User: The target is an AbfB domain-containing protein from Streptomyces.

Target sequence: MSLGEVWYATIEAASWSGDGMAWYVRHRYWLAYLEKHPIAGDKRDASFLLVPGLADERHFSFRATNPGLENQHLRNEGGRLKLQHHFEGDELYEQDATFEMTPCLAIKDIGPGVSFRSHNHPDLFMRYKSVEQPPAPAEMWMEDFQEAGGQNYRMSFSFRLIPGLYH

Starting minibinder: MTLSELREFLQEVVDDPEDSGEATRDVAQDNLDVLDELSDDEIDESLFAAIVATARVIERARARRRRRRR

The predicted pose of the binder on its target:
Amino acid sequence: MSLGEVWYATIEAASWSGDGMAWYVRHRYWLAYLEKHPIAGDKRDASFLLVPGLADERHFSFRATNPGLENQHLRNEGGRLKLQHHFEGDELYEQDATFEMTPCLAIKDIGPGVSFRSHNHPDLFMRYKSVEQPPAPAEMWMEDFQEAGGQNYRMSFSFRLIPGLYH
Amino acid sequence: MTLSELREFLQEVVDDPEDSGEATRDVAQDNLDVLDELSDDEIDESLFAAIVATARVIERARARRRRRRR
């Protein structure tokens, strides 16, 4: 199945900062961050295998591609996106690690983008948040979307899938 | 994948609610709108690759759904 084969993908923020630099979702020390190009260290940290959703095969899970991290997935735990090992039969893990791809929440002047909704918490969407002054990378969270938010807030929920930085 | 194949696939997704849910079809329509609003010259390699990646995710989900209904 040529078009339907599972490929390595990187999750890129749909908006660049004013300097046009790309920002990528990556894991570091078991936590997910949004980090500016070029990401430090191993490009595999930003390359995920998109697999059928662990709780719902109509949706998706993001599996790490680093050697030795087999069966690790992005998981919503308490709102923080983390990389965690999947123990077979852990239903909560499987639900926490399953995401639906939806139209992006940003206002439509940015080109193509998507947002990622939690399978088991459908009011929550993947987003990035700055936690400290630069140069700290932004953290990846799952948060309830507030319609009153402006375009920058909305952009923090909006992403593109691109070919994986490593593949 | 060519631009023509990409357009054809996305249109097929939009037109077939049996194989894809509403959110997925809306994503496909958004990407079609981008491809239709831009001339071929305005569709750079990065933009094209992003739309292709999205389309492939959709295609894999559709293929799984179709196989289950056979």
């Amino acid at each position: 199945m040529s078009l339907g084969e599972v490929w390595y993908a990187t999750i890129e923020a749909a908006s660049w900062s004013g300097d046009g630099m790309a920002w990528y979702v990556r894991h570091r020390y078991w936590l997910a961050y949004l980090e500016k190009h070029p990401i430090a260290g191993d490009k595999r940290d930003a390359s995920f295998l998109l697999v059928p959703g662990l709780a719902d095969e109509r949706h998706f899970s993001f599996r790490a591609t680093n050697p030795g991290l087999e069966n690790q997935h992005l998981r919503n735990e308490g709102g923080r996106l983390k990389l965690q090992h999947h123990f077979e039969g852990d239903e909560l893990y499987e639900q926490d690690a399953t995401f639906e791809m939806t139209p992006c929440l940003a206002i439509k002047d940015i080109g193509p983008g998507v947002s990622f909704r939690s399978h088991n918490h459908p009011d929550l969407f993947m987003r990035y948040k700055s936690v400290e002054q630069p140069p700290a990378p932004a953290e990846m969270w799952m948060e309830d979307f507030q319609e009153a938010g402006g375009q920058n807030y909305r952009m923090s929920f909006s992403f593109r899938l691109i070919p994986g930085l490593y593949h | 994948m060519t631009l023509s194949e990409l357009r054809e696939f996305l249109q097929e997704v939009v037109d077939d609610p049996e194989d894809s849910g509403e959110a997925t079809r809306d994503v496909a329509q958004d990407n079609l709108d981008v491809l239709d609003e831009l001339s071929d010259d305005e569709i750079d390699e990065s933009l094209f690759a992003a739309i292709v990646a999205t389309a492939r995710v959709i295609e894999r989900a559709r293929a799984r759904r179709r196989r289950r209904r056979r």

Reply: The structures and binding effects described here may be plausible, but all are predicted rather than measured.

User: What do the binder swaps V27Y and N31M do?

Reply: On binder helix 2, Val27 rests against target Met101, Thr102, Pro103 and Val114, while Asn31 grazes Pro112. Predicted affinity falls sharply, so the starting design remains the incumbent. The mutant has no reliable placement. Tyrosine may be too large for valine's niche, though Met31 could share the blame.

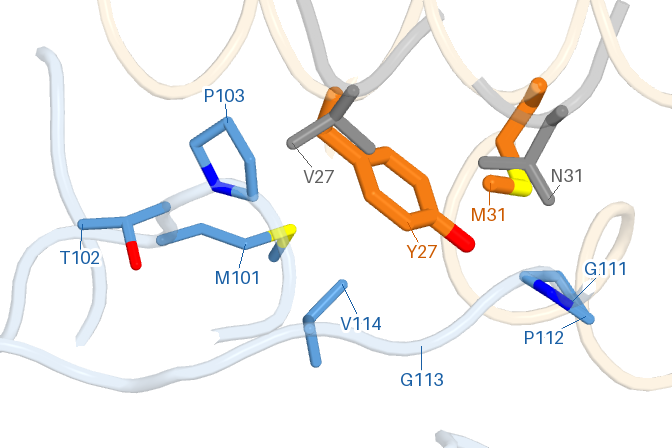
V27Y and N31M, with old side chains gray and new ones orange, near target Met101, Pro103 and Pro112 in blue. Throughout, dashed lines are the polar contacts of just the one model drawn; the discussion ignores those that don't recur across predictions.

User: What about M1Y, L47V and R56V?

Reply: Binder Met1 touches target Leu3; on helix 3, Leu47 meets target Pro112, and Arg56 meets Leu3 and Trp7. Predicted affinity is about unchanged, and the incumbent stays. Val47 still reaches Pro112, but Tyr1 and Val56 make no lasting contact, suggesting that their predecessors contribute little here.

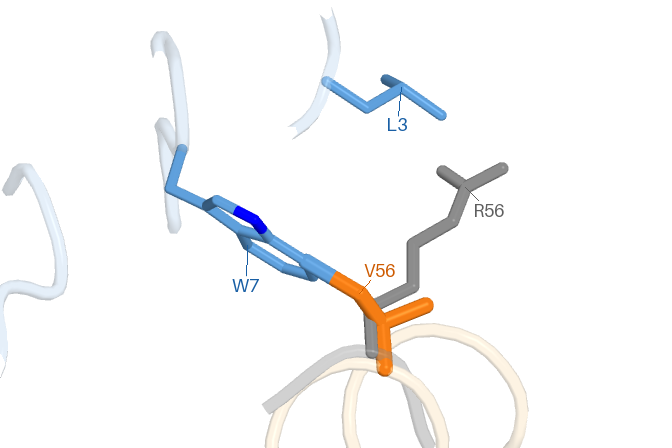
R56V beside target Leu3 and Trp7.

User: And D30Q with L47I?

Reply: Binder Asp30 forms a salt bridge with target Lys108, and Leu47 touches target Pro112. No real change in affinity is expected, so neither swap is kept. Ile47 retains the proline contact. Gln30 lies against target Pro103 and Cys104 and hydrogen-bonds to the latter's backbone, perhaps offsetting the lost bridge.

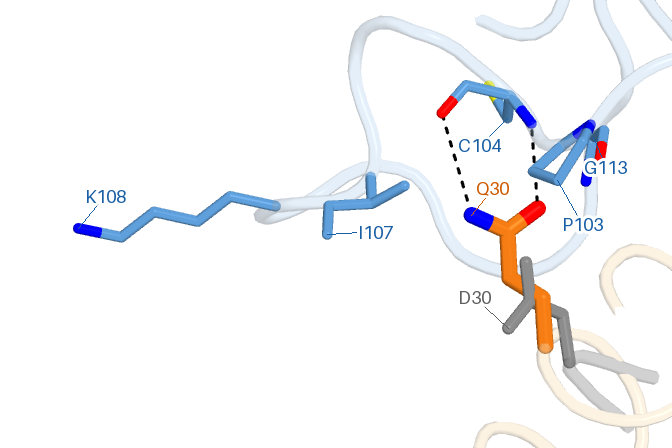
D30Q near target Pro103, Cys104 and Lys108.

User: How do D30W and V34H fare?

Reply: These helix 2 swaps replace the partners of target Lys108 and Gly111, respectively. The mutant is predicted to bind more weakly and is dropped. Its placement is uncertain, but bulky rings may keep the helix from settling against the target's loop.

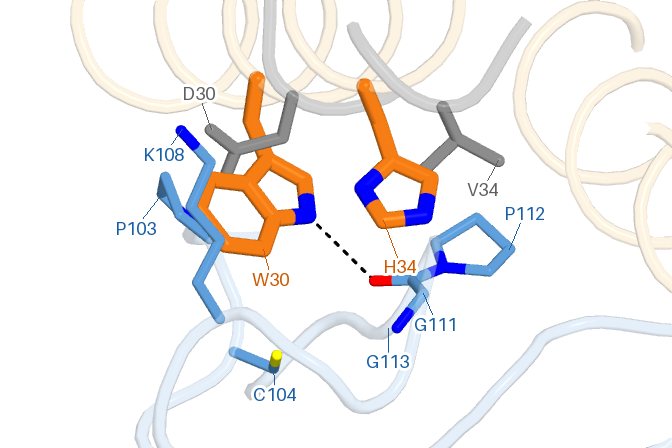
D30W and V34H near target Lys108, Gly111 and Pro112.

User: What happens with V27I and R56F?

Reply: Binder Val27 contacts target Met101 through Pro103 and Val114, while Arg56 contacts target Leu3 and Trp7. Predicted affinity holds steady, leaving the incumbent in place. Both replacements keep those partners, so position 27 apparently has room for a slightly larger aliphatic group.

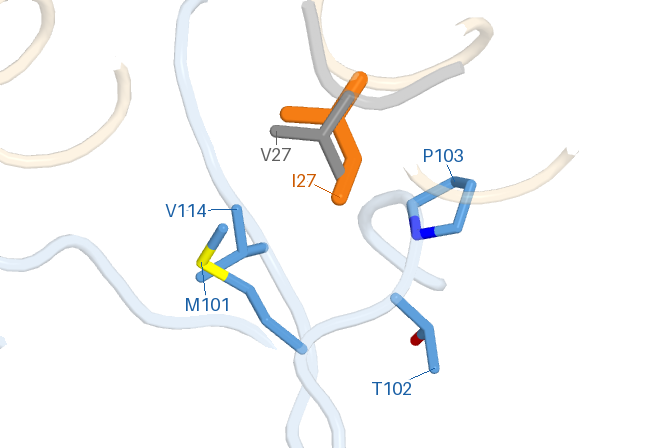
V27I among target Met101, Thr102, Pro103 and Val114.

User: What about A23Y, D30G and A50G?

Reply: Binder Ala23 touches target Thr102, Asp30 pairs with Lys108, and Ala50 skims the target strand from Arg160 to Ile162. The predicted loss is large, and the swaps are discarded. No dependable pose emerges. Flexible glycines could destabilize helices 2 and 3, and tyrosine might crowd the interface.

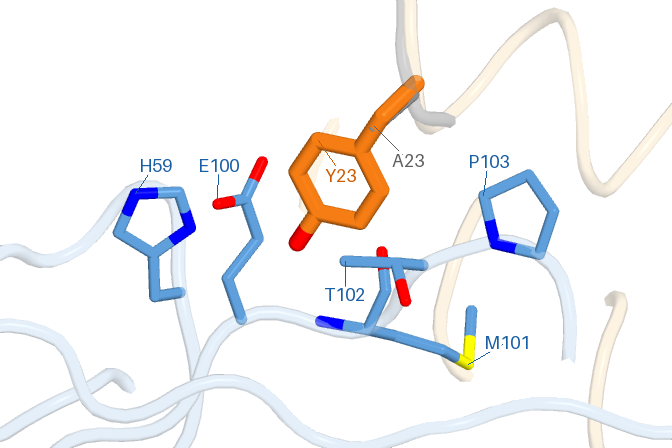
A23Y laid onto the incumbent's pose, near target Glu100 through Pro103.

User: What comes of D30Y with A61Y?

Reply: Binder Asp30 bridges to target Lys108, and Ala61, on helix 3, sits against target Phe60. The pair is expected to reduce affinity and is set aside. The mutant cannot be placed with confidence. Either ring may be too bulky for a site that holds a small residue.

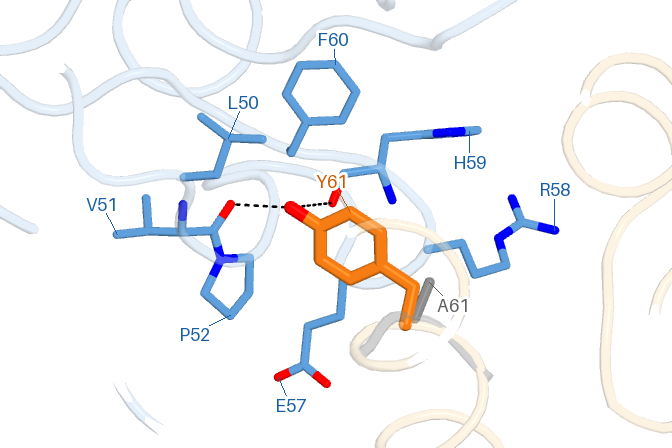
A61Y near target Pro52, Arg58 and Phe60.

User: And E59Q, A61S and R64Y?

Reply: On helix 3, Glu59 touches target Leu3, Ala61 touches Phe60, and Arg64 lies on Pro52 while hydrogen-bonding to the Glu57 backbone. Predicted affinity rises, making this mutant the incumbent. Gln59 reaches target Met1 and Leu3, Ser61 bonds to the target's Arg58 backbone, and Tyr64 rests on Pro52 and Glu57. Binder Arg60 also gains a bond to the backbone of target Leu50. These bonds may outweigh binder Arg68's lost salt bridge with Glu57, but no single swap can be credited.

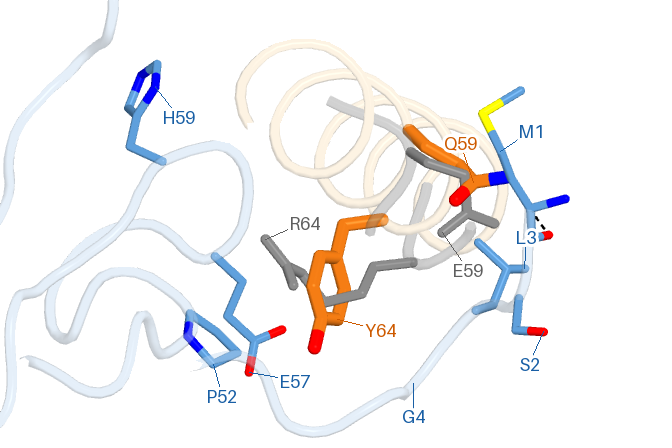
R64Y and E59Q near target Met1, Leu3, Pro52 and Glu57.

User: How do A50L and R56V compare with that?

Reply: Both helix 3 residues make only glancing contact, Ala50 with target Arg160 through Ile162, and Arg56 with target Glu5 and Trp7. There is a predicted loss, so the incumbent stands. Leu50 meets target Pro112 and Arg160, and Val56 meets target Leu3 and Val6, but the binder shifts and gives up contacts with Gly111, Leu161 and Pro163. Leucine may wedge the helix away from the strand.

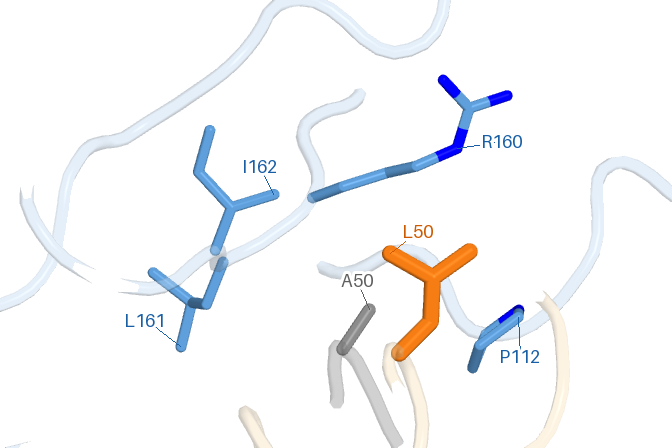
A50L beside target Pro112 and Arg160 through Ile162.

User: What do M1Q, A23K and L38I do?

Reply: Binder Met1 brushes the target's own Met1, Ala23 on helix 2 skims target Glu100, Met101 and Pro103, and the loop residue Leu38 has no regular partner. Predicted affinity stays level, and none is adopted. Gln1 settles on target Met1, and Lys23 on Glu100, Thr102 and Pro103. Helix 3 meanwhile loses contacts with target Met101, which may cancel any benefit.

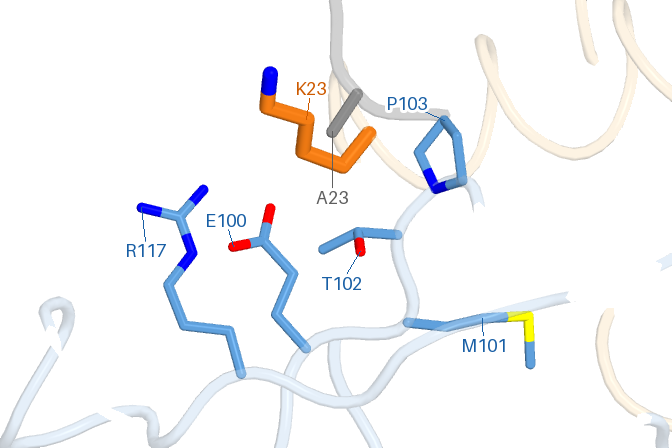
A23K near target Glu100, Thr102 and Pro103.

User: And M1Q paired with Y64F?

Reply: Binder Met1 grazes target Met1, and Tyr64 lies against target Pro52 and Glu57. Predicted affinity falls, leaving the incumbent unchanged. Gln1 finds no lasting partner, and Phe64 only skims Glu57. Since M1Q is tolerated in the previous mutant, looser packing at position 64 is the likelier cause, though that swap is not isolated.

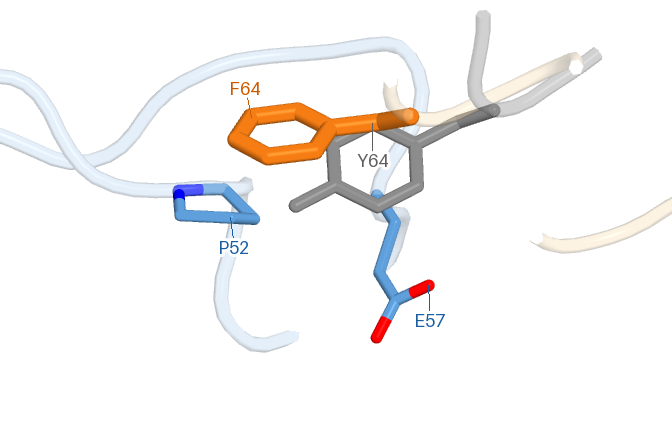
Y64F beside target Pro52 and Glu57.

User: What about D26E and A50T?

Reply: Asp26, on binder helix 2, touches target Pro103, while Ala50 hardly reaches target Arg160 through Ile162. The predicted gain is large, and this mutant becomes the incumbent. Glu26 keeps the proline contact, Thr50 presses against Arg160, and binder Arg60 picks up target Trp7. Threonine may fill a gap too small for leucine, and glutamate generally suits a helix better than aspartate. Either could contribute, and the modest contact changes do not fully explain the size of the effect.

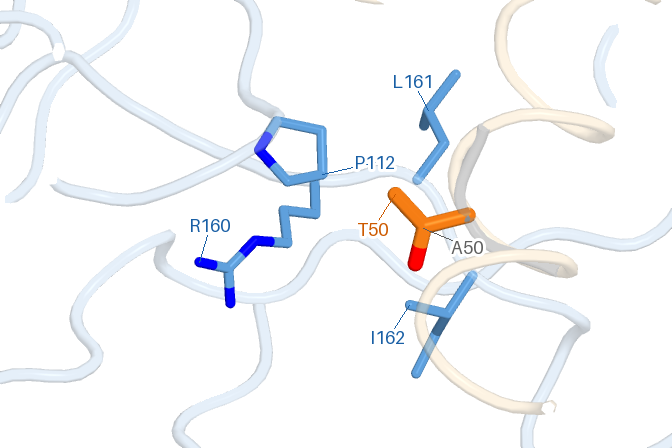
A50T beside target Pro112 and Arg160 through Ile162.

User: How do A53V and R67K fare?

Reply: On binder helix 3, Ala53 touches target Leu161, and Arg67 has no consistent partner. These swaps are expected to enhance affinity, and both enter the incumbent. Val53 spans target Leu161, Ile162 and Pro163, while Lys67 reaches target Leu3. Binder Thr50 adds a contact with Ile162, and Arg60 and Tyr64 gain hydrogen bonds to the backbones of target Val51 and Leu3, respectively. Valine plausibly covers the hydrophobic strand more fully, though lysine may help too.

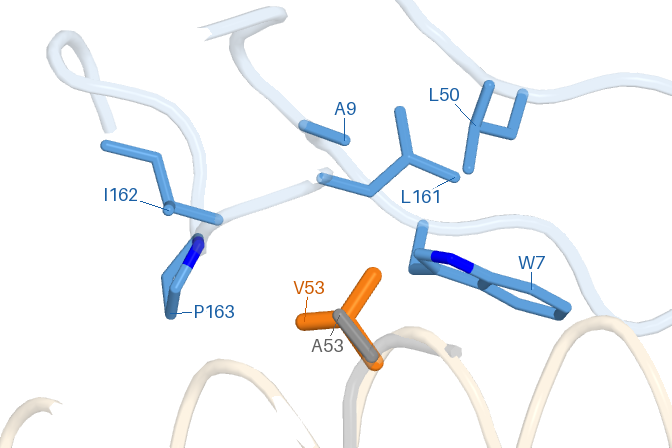
A53V near target Trp7, Leu161, Ile162 and Pro163.

User: What happens with T24S, E26Q and Y64R?

Reply: Binder Thr24 makes no stable contact, and Glu26 touches target Pro103. Tyr64 bonds to the backbone of target Leu3 and lies against Leu3, Pro52, Glu57 and Arg58. Predicted affinity is much the same, so the incumbent stays. Ser24 remains free, and Gln26 keeps the proline, suggesting that its charge is dispensable. Arg64 touches Pro52 and Glu57 and bonds to the backbones of target Glu57 and His59, apparently an even trade.

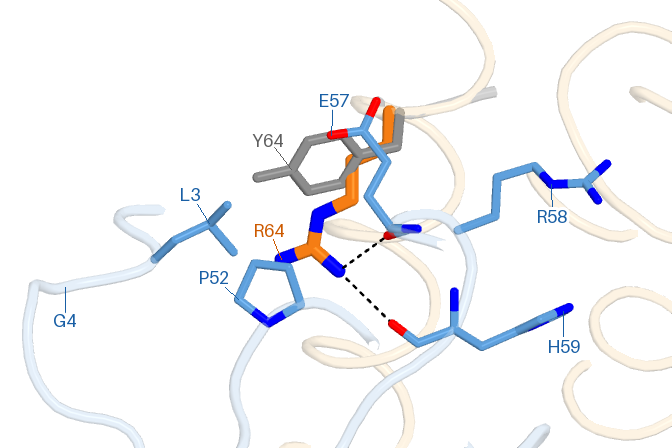
Y64R among target Leu3, Pro52, Glu57 and His59.

User: And V27T with K67Y?

Reply: Binder Val27 now rests on target Thr102 and Pro103, and Lys67 on target Leu3. Neither gain nor loss is predicted, and the swaps are left behind. Thr27 only brushes its site, and Tyr67 holds no partner. The binder shifts, and its N-terminus forms backbone hydrogen bonds with the target's, which might compensate.

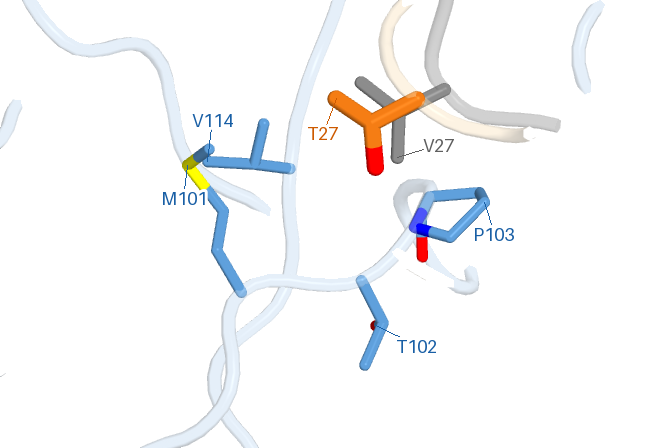
V27T near target Met101, Thr102, Pro103 and Val114.

User: What do I58F and Q59I do?

Reply: On binder helix 3, Ile58 contacts target Met101, and Gln59 contacts target Met1. This mutant is predicted to bind more weakly and is not kept. Phe58 still meets Met101, and Ile59 turns to target Leu3. However, binder Thr50 loses target Ile162, and Arg60 and Tyr64 lose their bonds to the backbones of target Glu5 and Leu3. The new side chains may nudge the helix out of its best fit.

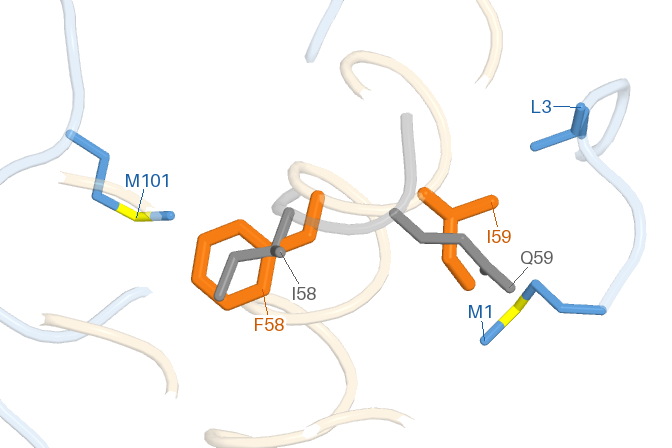
Q59I and I58F near target Met1, Leu3 and Met101.

User: What about T50A and R60P?

Reply: Binder Thr50 touches target Arg160 and Ile162. Arg60 lies along target Trp7, Val51 and Pro52 and hydrogen-bonds to the backbones of Glu5, Leu50 and Val51. Predicted affinity falls steeply, and the incumbent holds. Ala50 merely skims the strand, and Pro60 makes no lasting contact. Proline cannot replace arginine's bonds and probably distorts helix 3, while removing threonine may add to the cost.

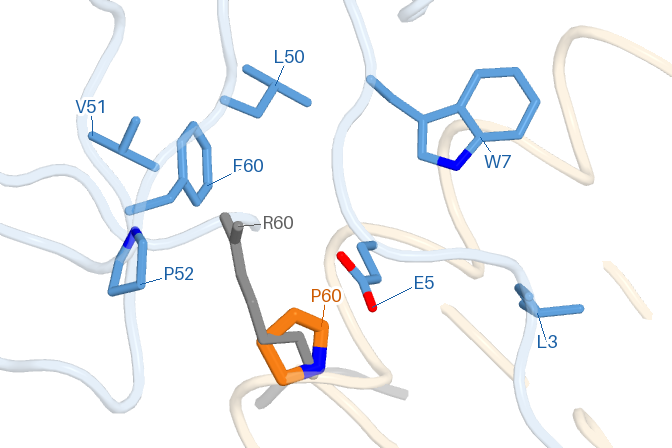
R60P near target Glu5, Trp7, Leu50, Val51 and Pro52.

User: How do I58M and Y64M fare?

Reply: Binder Ile58 rests on target Met101, while Tyr64 contacts target Leu3, Pro52, Glu57 and Arg58. Affinity is expected to be similar, so neither swap carries forward. Met58 keeps Met101, and Met64 retains Glu57 and Arg58. Flexible methionine seems to fit both sites, implying that tyrosine's hydrogen bond is not essential.

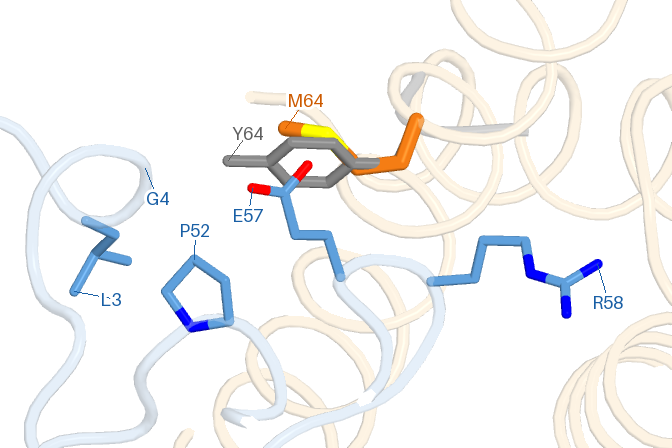
Y64M near target Leu3, Pro52, Glu57 and Arg58.

User: And V57M with Y64K?

Reply: Binder Val57 nestles among target Trp7, Phe60 and Met101, and Tyr64 lies between target Leu3, Pro52, Glu57 and Arg58. The result is a large predicted loss, and the incumbent remains. The binder moves, leaving Met57 on target Leu50 and Lys64 on Pro52. The longer methionine may overfill valine's hydrophobic pocket. Position 64 tolerates arginine and methionine, which points toward V57M without ruling out lysine.

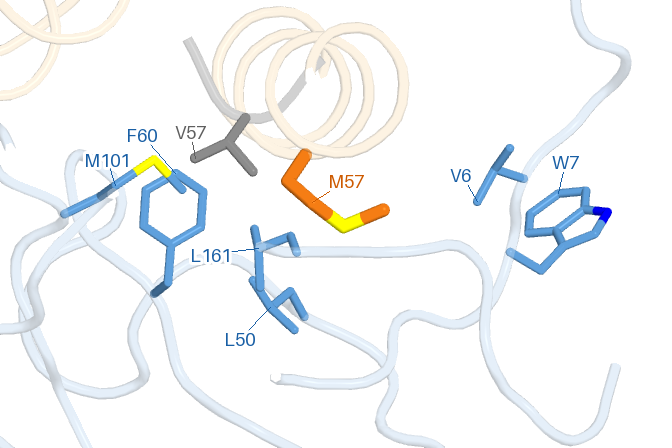
V57M among target Trp7, Leu50, Phe60 and Met101.

User: Which design is best overall?

Reply: It is the incumbent carrying D26E, A50T, A53V, E59Q, A61S, R64Y and R67K. It is predicted to bind far more tightly than the starting design, with a confidently modelled interface.

Final sequence: MTLSELREFLQEVVDDPEDSGEATREVAQDNLDVLDELSDDEIDESLFATIVVTARVIQRSRAYRRKRRR

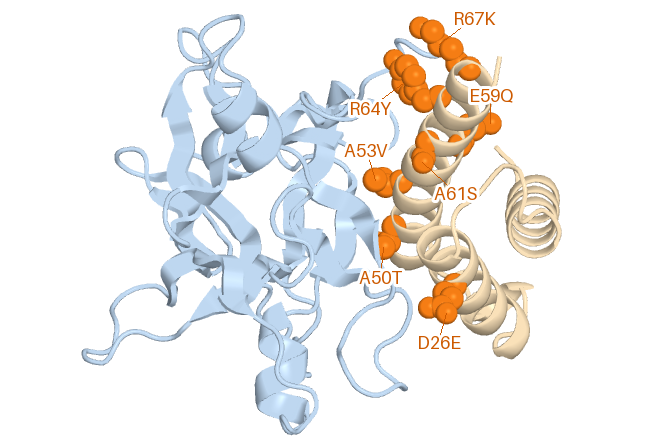
The final complex, with the target pale blue, the binder pale orange and the side chains that differ from the start as orange spheres.

User: What does this target want from a binder?

Reply: The predictions favor an interface carried by helix 3, with compact side chains at its center: Thr50 and Val53 along the target strand from Arg160 to Pro163, and Val57 among target Trp7, Phe60 and Met101. Further along, they favor hydrogen bonds to the target backbone from Arg60 and Ser61. Binder position 64 accepts tyrosine, arginine or methionine, whereas mutants with phenylalanine or lysine there fare worse.

Helix 2 supports this with valine or isoleucine at position 27 against target Pro103, and with aspartate or glutamine at 30 near target Lys108. The predictions argue against aromatic rings at binder positions 23, 27, 30, 58 and 61, longer chains at 50 and 57, and glycine or proline within the helices. Because the swaps come in groups, each of these preferences remains an inference.